Engineer: The target is the peptidase C39 domain of LktB, the leukotoxin translocation ATP-binding protein of Mannheimia haemolytica. Its sequence is: MEANHQRNDLGLVALTMLAQYHNISLNPEEIKHKFDLDGKGLSLTSWLLAAKSLALKAKHIKKEISRLHLVNLPALVWQDNGKHFLLVKVDTDNNRYLTYNLEQDAPQILSQDEFEACYQGQLILV

The binder is a nanobody, starting as: QVQLQESGGGLVQAGGSLRLSCTTSGFTSSNYVVSWFRQAPGEEREFVGAIILSNGRTYYADSVKGRFTISRDNAKNTFYLQMNSLKTEDTAVYYCAAGNILQGFPGDPSDYQYWGQGTQVTVSS

The predicted pose of the binder on its target:
């Protein structure tokens, strides 16, 4: 199913939450006005530029699942279809991933198999 | 600094009800979860339930689901644990705790940064 019927830009939601986590306030309408030029939500490039405008040091990387325990979290899992989510913690002892589901606005624990089924290999580190 | 203080503990007969309060201060954003844990003597802290500040969603351990309810009074900066149909196995020290929703699992006490001092609940048969 296409994500075109969503009312919220999940990238903008993620930026707002990650900025607050790093003690930076933002005005979501101002960010949207400056960086969402076609009204279809923040592209990857626009997301990184918006983060830079807030003095957040963001870096887009590709990372294999087996190495996710080595990255600084929380991080944004970038999804090409716009259904982004946050990775909060990797629990290697129990083979599970604590995520934050941006659409549902709720934490979600994913098993190894569930995470592998959705993870596309892209992160934004903040 | 986030601070939490529990109150309302006491002695109650099995089948009875009791409401605990957790008075809070110092939240700087809505990115927190407030949770209740309990600890019986000689046991580890056990998750009871949680409420997410930003959206009010609640979560409960299976052992208390349907019997306990978490609610919030924004005007008083207070969270409540309403405990109904109490059983002797609910006897414990009850703690409220707060953690950043982006720092750890809601049910894992090691992922919470701020704790109250606890209030004793004793359920007699």
């Amino acid at each position: 199913m296409e994500a075109n019927h969503q009312r919220n830009d999940l990238g903008l939601v993620a930026l707002t939450m990650l900025a607050q986590y790093h003690n930076i306030s933002l005005n979501p309408e101002e960010i949207k006005h400056k960086f969402d030029l076609d009204g279809k939500g923040l592209s990857l490039t626009s997301w990184l530029l918006a983060a830079k405008s807030l003095a957040l040091k963001a870096k887009h990387i590709k990372k294999e699942i087996s190495r996710l325990h080595l990255v600084n979290l929380p991080a944004l899992v970038w999804q090409d279809n716009g259904k982004h989510f946050l990775l909060v913690k990797v629990d290697t002892d129990n083979n599970r991933y604590l995520t934050y589901n941006l659409e549902q606005d709720a934490p979600q624990i994913l098993s190894q198999d569930e995470f592998e089924a959705c993870y596309q290999g892209q992160l934004i580190l903040v | 600094q986030v601070q939490l203080q529990e109150s309302g503990g006491g002695l109650v007969q099995a089948g009875g009800s009791l409401r605990l309060s957790c008075t809070t201060s110092g939240f700087t954003s809505s990115n927190y979860v407030v949770s209740w844990f309990r600890q019986a003597p000689g046991e580890e802290r056990e998750f009871v339930g949680a409420i997410i500040l930003s959206n009010g969603r609640t979560y409960y351990a299976d052992s208390v689901k349907g019997r306990f309810t978490i609610s919030r009074d924004n005007a008083k900066n207070t969270f409540y644990l309403q405990m109904n149909s109490l059983k002797t196995e609910d006897t414990a020290v009850y703690y409220c705790a707060a953690g950043n929703i982006l720092q750890g699992f809601p049910g894992d006490p090691s992922d919470y940064q701020y704790w109250g001092q606890g209030t004793q609940v004793t359920v007699s048969s």

Where does it sit?

Analyst: Across a helix bearing target Met17 and Tyr21, strands bearing Leu86, Lys89, Leu98 and Tyr100, and the stretch around Asp105. The nanobody's CDR3 covers the helix and strands, while CDR2 meets Asp105. Numbering is sequential along each chain, not by an antibody scheme. Every structure and outcome here is a computed prediction, not a measurement.

Engineer: What does Q103R do in CDR3?

Analyst: It is predicted to be tolerated, without gain, so the start remains the working design. Gln103 rests against target Tyr21 and hydrogen-bonds to it, whereas arginine only grazes Tyr21 and Val88. A new salt bridge from binder Asp108 to target Lys89 may offset that loss.

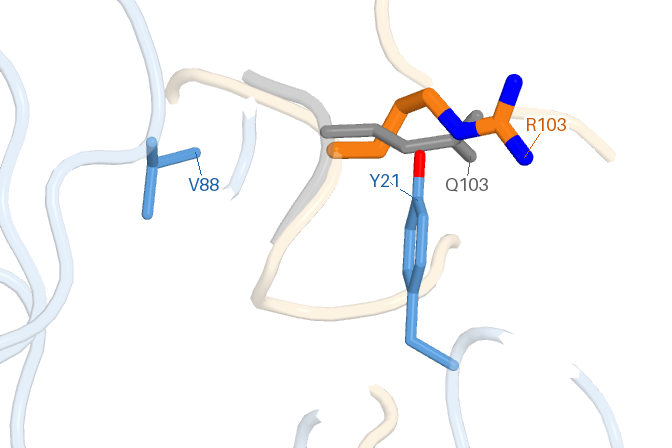
Q103R, with the old side chain gray, the new one orange, and target Tyr21 and Val88 blue. The close-ups each come from a single predicted structure, whose polar contacts are dashed; a bond that most other predictions lack is treated as absent in the text.

Engineer: And F105W, in the same loop?

Analyst: It ranks about the same and is not kept. Both rings lie against target Lys89, Asp91, Arg96, Leu98 and Ile109, so the larger indole finds no new partner.

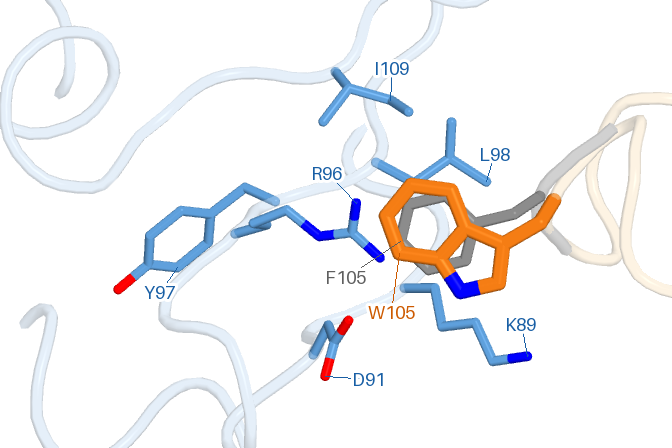
F105W beside target Lys89, Asp91, Arg96, Leu98 and Ile109.

Engineer: What about V33I in CDR1?

Analyst: Predicted binding is essentially unchanged, and valine stays. Neither side chain makes a lasting contact with the target.

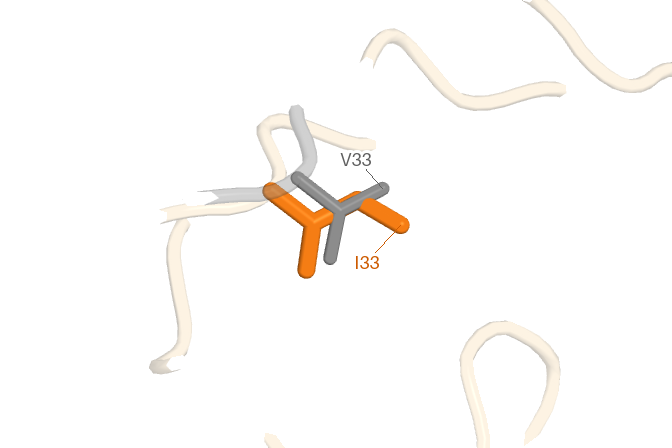
V33I, with no target residue near enough to draw.

Engineer: Suppose CDR2 takes I52H and S54R together.

Analyst: That design probably ranks lower and is set aside. Histidine keeps isoleucine's contact with target Pro107. Ser54 only brushes target Tyr100 and Asp105, while arginine reaches Met17 and forms a salt bridge with Asp105. However, binder Leu102 loses target Tyr100. Neither mutation can be blamed alone.

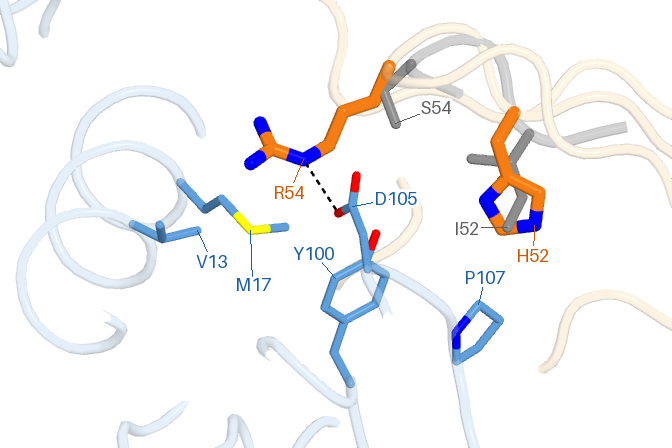
I52H and S54R near target Met17, Tyr100, Asp105 and Pro107.

Engineer: How does S54Y fare?

Analyst: It is expected to be a weaker binder. Tyrosine leans on target Asp105 but offers no countercharge, and binder Leu102 again loses target Tyr100. The bulky ring may shift the neighboring loops.

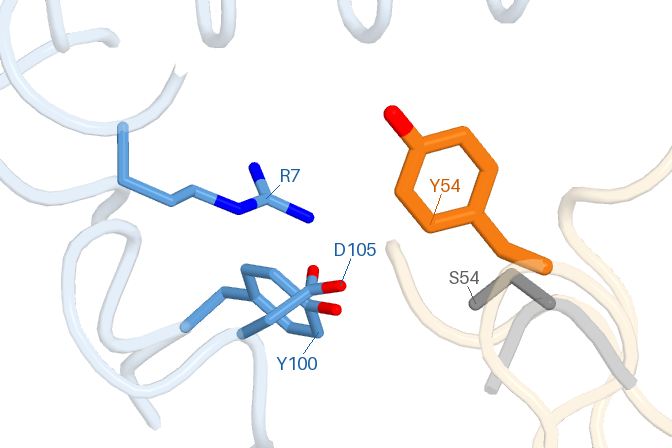
S54Y beside target Arg7, Tyr100 and Asp105.

Engineer: And S54R with Q103R?

Analyst: This is predicted to bind more tightly and becomes the working design. Arg54 touches target Met17 and pairs with the negative Asp105, whose backbone gains a hydrogen bond from binder Arg57. Arg103 contacts target Tyr21 without glutamine's hydrogen bond. Since Q103R alone changes little, Arg54 is the likelier contributor.

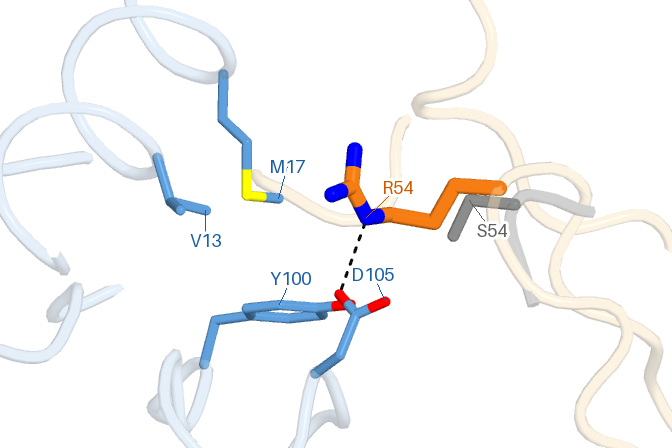
S54R among target Val13, Met17, Tyr100 and Asp105.

Engineer: What does D108E do in CDR3?

Analyst: It ranks level with the working design, so aspartate stays. The charge is the same, and neither residue holds a steady target contact here.

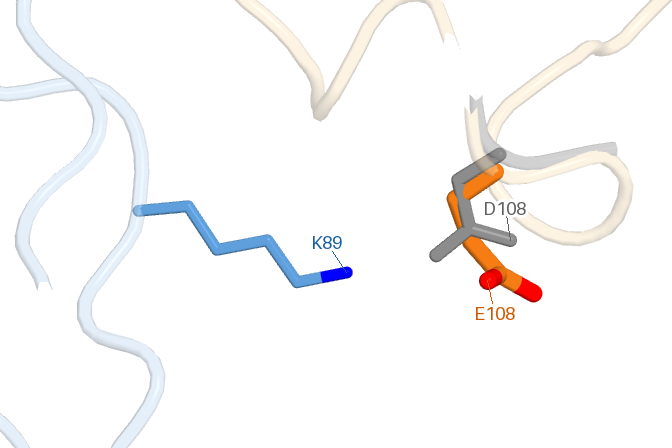
D108E near target Lys89.

Engineer: How about N100F and F105E, both in CDR3?

Analyst: The pair is predicted to be severely damaging. Beforehand, binder Asn100 meets target Tyr21 and binder Phe105 meets target Leu98. Afterward, the nanobody cannot be placed reliably, so new contacts are unknown. A carboxylate against leucine is plausibly costly, but either mutation could be responsible.

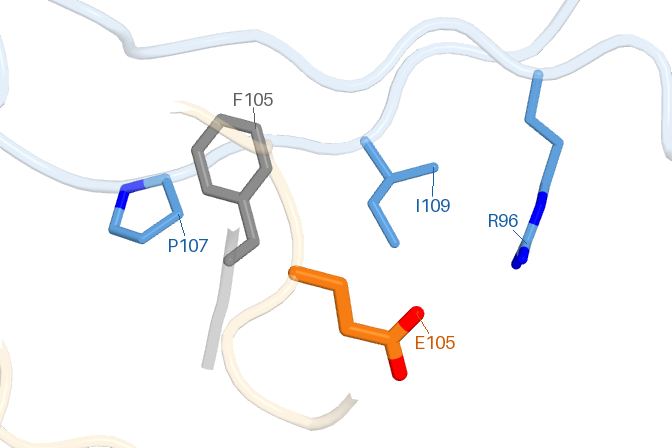
F105E near target Arg96, Pro107 and Ile109, with the old binder laid onto the new pose.

Engineer: And I52H by itself?

Analyst: It is predicted to bind more weakly. Histidine still touches target Pro107, but binder Asn55 loses a hydrogen bond to target Asp105, and binder Arg57 loses its bond to that residue's backbone. The cost may lie in this loosened network.

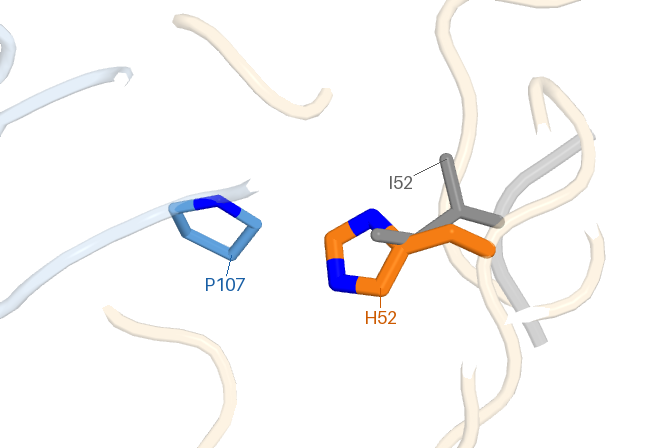
I52H beside target Pro107.

Engineer: What happens with R54S plus F105W?

Analyst: The design ranks lower. Serine hydrogen-bonds to target Asp105 but gives up the salt bridge and the Met17 contact. Tryptophan extends beyond target Leu98 to Arg96 and Ile109, apparently without making up the difference.

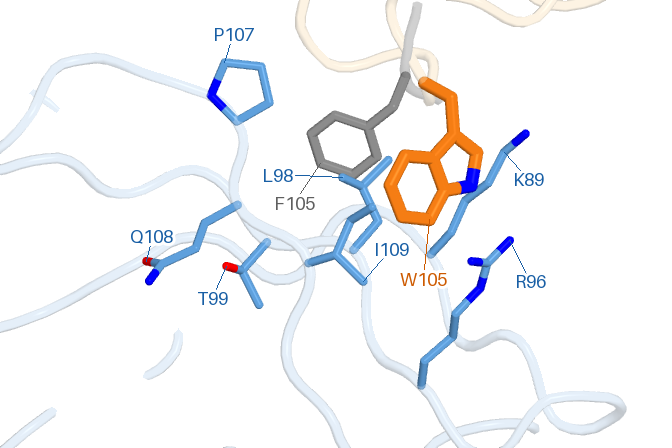
F105W among target Lys89, Arg96, Leu98 and Ile109.

Engineer: What about S30N in CDR1 with I101W in CDR3?

Analyst: That is expected to be a far weaker binder. Position 30 has no stable contact either way. Ile101 touches target Tyr100 and Pro107, whereas tryptophan touches Tyr100, Met17 and Leu86. Binder Leu102 loses those last two, suggesting that the large ring displaces its neighbor, though the mutations are not separated.

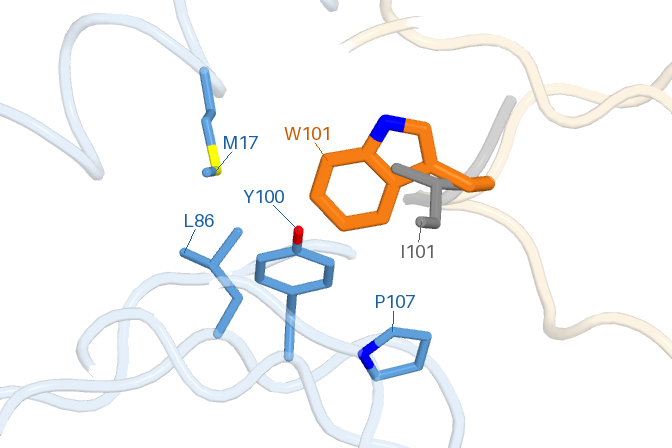
I101W among target Met17, Leu86, Tyr100 and Pro107.

Engineer: And S29N in CDR1 with P106I in CDR3?

Analyst: Together they are predicted to be advantageous, and both join the working design. Asn29 lies against target Gln20, as serine does. Ile106 just skims target Pro107, where proline has no steady contact, and binder Arg103 leaves target Tyr21. These contacts do not explain the gain.

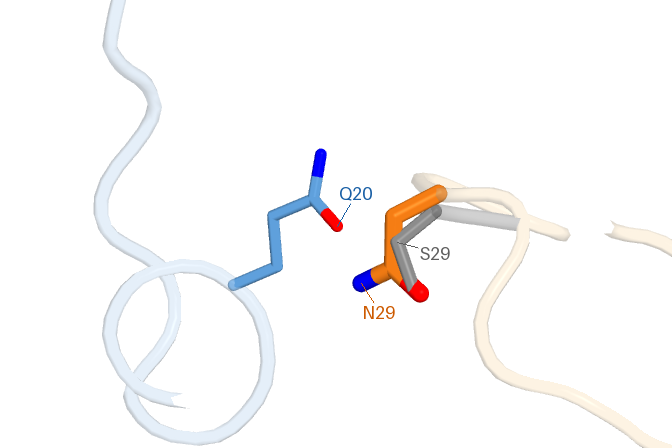
S29N beside target Gln20.

Engineer: What does R54S do alone?

Analyst: It is predicted to be damaging, so arginine stays. Serine loses the salt bridge to target Asp105 and the contact with Met17. This isolates position 54 and suggests that arginine's charge and reach are useful.

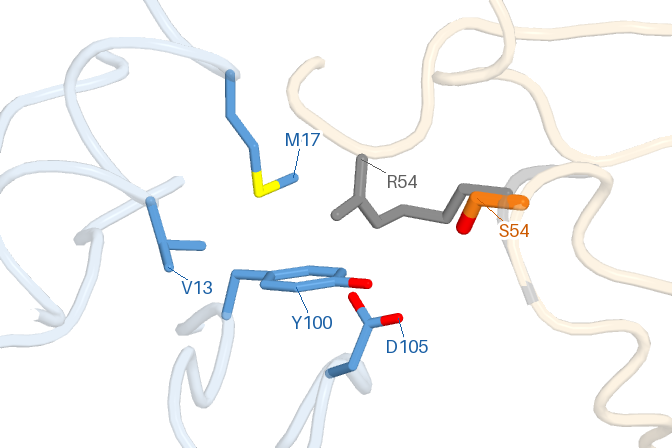
R54S near target Val13, Met17, Tyr100 and Asp105.

Engineer: And R54S with F105W on this working design?

Analyst: Here the pair ranks about the same and is not adopted. Ser54 trades the salt bridge for a hydrogen bond to target Asp105, and Trp105 keeps phenylalanine's partners. Tryptophan seems to compensate in this background, although its own contacts do not show how.

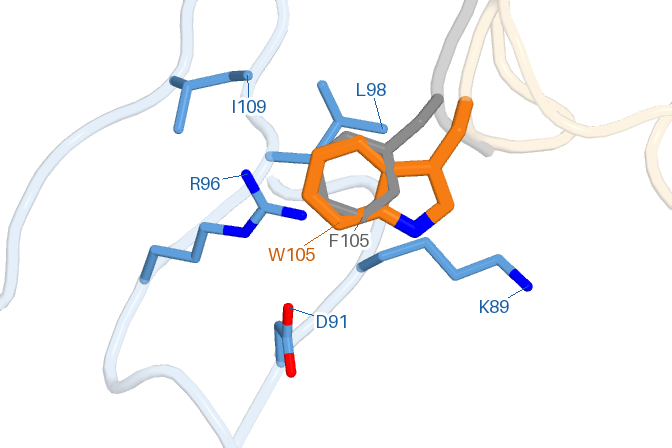
F105W against target Lys89, Asp91, Arg96, Leu98 and Ile109.

Engineer: How does I52H fare in this background?

Analyst: It ranks slightly higher and is carried forward. Histidine leaves target Pro107 and grazes Tyr100, while binder Ile101 picks up Pro107. Other contacts disappear, including that of binder Arg54 with target Met17, so the small gain has no clear cause. The mutation's effect appears to depend on the surrounding loops.

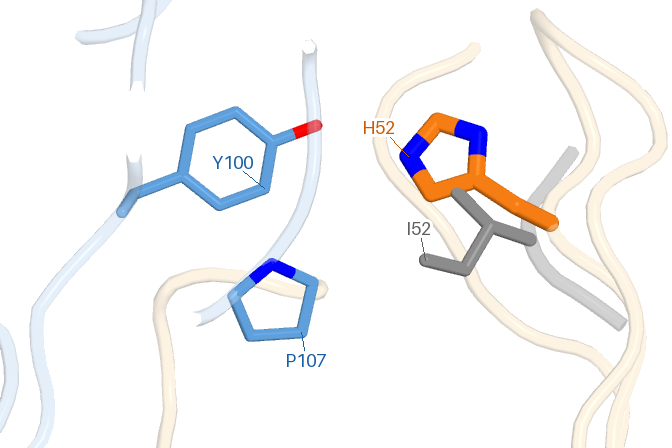
I52H near target Tyr100 and Pro107.

Engineer: What about F105V?

Analyst: It is predicted to bind more weakly. Valine keeps target Leu98 but loses Lys89, Asp91, Arg96 and Ile109. Being hydrophobic seems insufficient: a broad ring can also cover the carbon stems of those charged side chains.

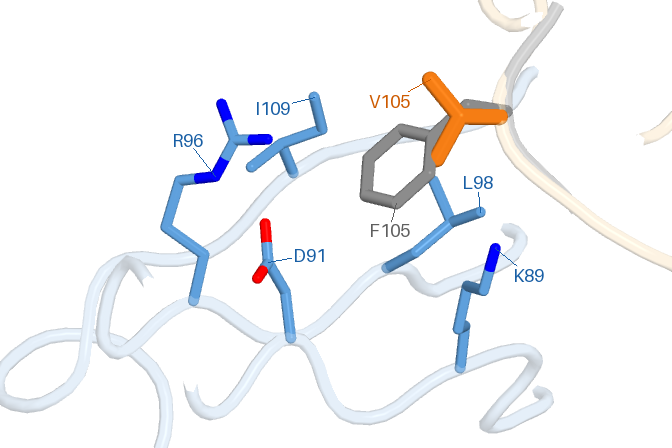
F105V beside target Lys89, Asp91, Arg96, Leu98 and Ile109.

Engineer: And G99M in CDR3?

Analyst: It is expected to be a slightly stronger binder and becomes the working design. Neither residue steadily touches the target, so contacts give no explanation. Replacing a flexible glycine might steady the loop.

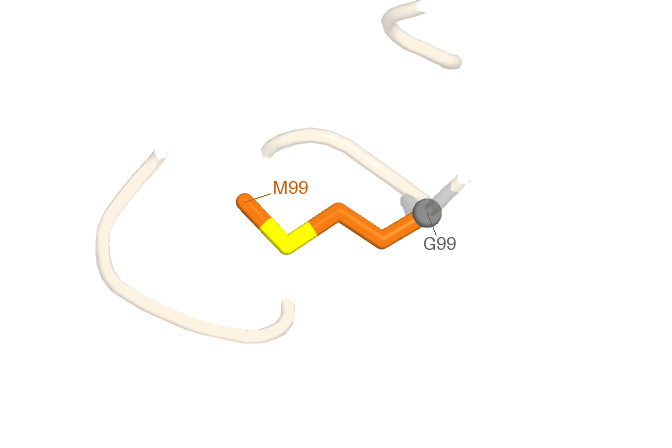
G99M, with no target residue close enough to show.

Engineer: What does F105W do with Met99 in place?

Analyst: It is predicted to be tolerated, with no advantage, and phenylalanine stays. Either ring covers target Lys89, Arg96, Leu98 and Ile109.

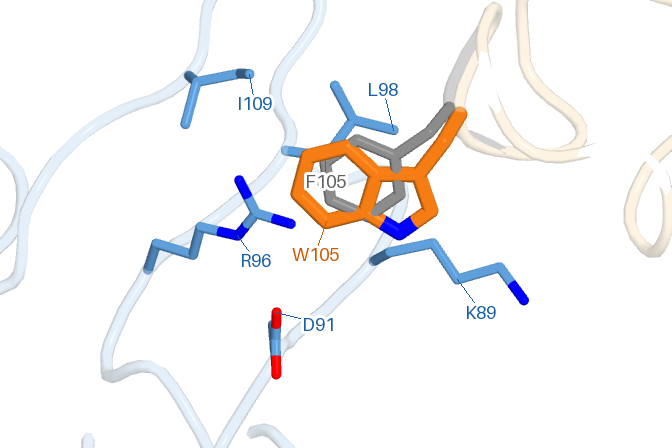
F105W alongside target Lys89, Asp91, Arg96, Leu98 and Ile109.

Engineer: Which design ranks highest overall?

Analyst: The one carrying S29N, I52H, S54R, G99M, Q103R and P106I. It ranks far above the start, with a confidently predicted interface. Its sequence is: QVQLQESGGGLVQAGGSLRLSCTTSGFTNSNYVVSWFRQAPGEEREFVGAIHLRNGRTYYADSVKGRFTISRDNAKNTFYLQMNSLKTEDTAVYYCAAMNILRGFIGDPSDYQYWGQGTQVTVSS

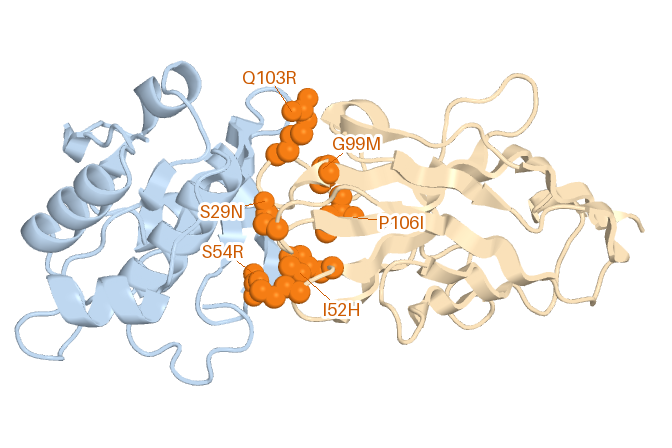
The final complex, with the target pale blue, the binder pale orange, and side chains that differ from the start as orange spheres.

Engineer: So what does this target want from a binder?

Analyst: The predictions favor a hydrophobic CDR3 center. Binder Leu102 sits among target Met17, Tyr21, Pro74, Leu86 and Tyr100, with binder Ile101 beside it. An aromatic ring at binder position 105, phenylalanine or tryptophan, covers the patch around target Leu98.

Around that center they favor polar partners, notably arginine at binder position 54 facing target Asp105. Binder Asn55 and Arg57 hydrogen-bond to the same stretch, binder Asn29 and Asn31 to target Gln20, and binder Asp111 pairs with target Lys89. Those supporting roles, like Leu102's, rest on modelled contacts rather than isolated mutations.

The predictions disfavor tyrosine at binder position 54, valine at 105, and the combinations N100F with F105E and S30N with I101W. Histidine at 52 helps in one background and hurts in another, so it needs judging within each design.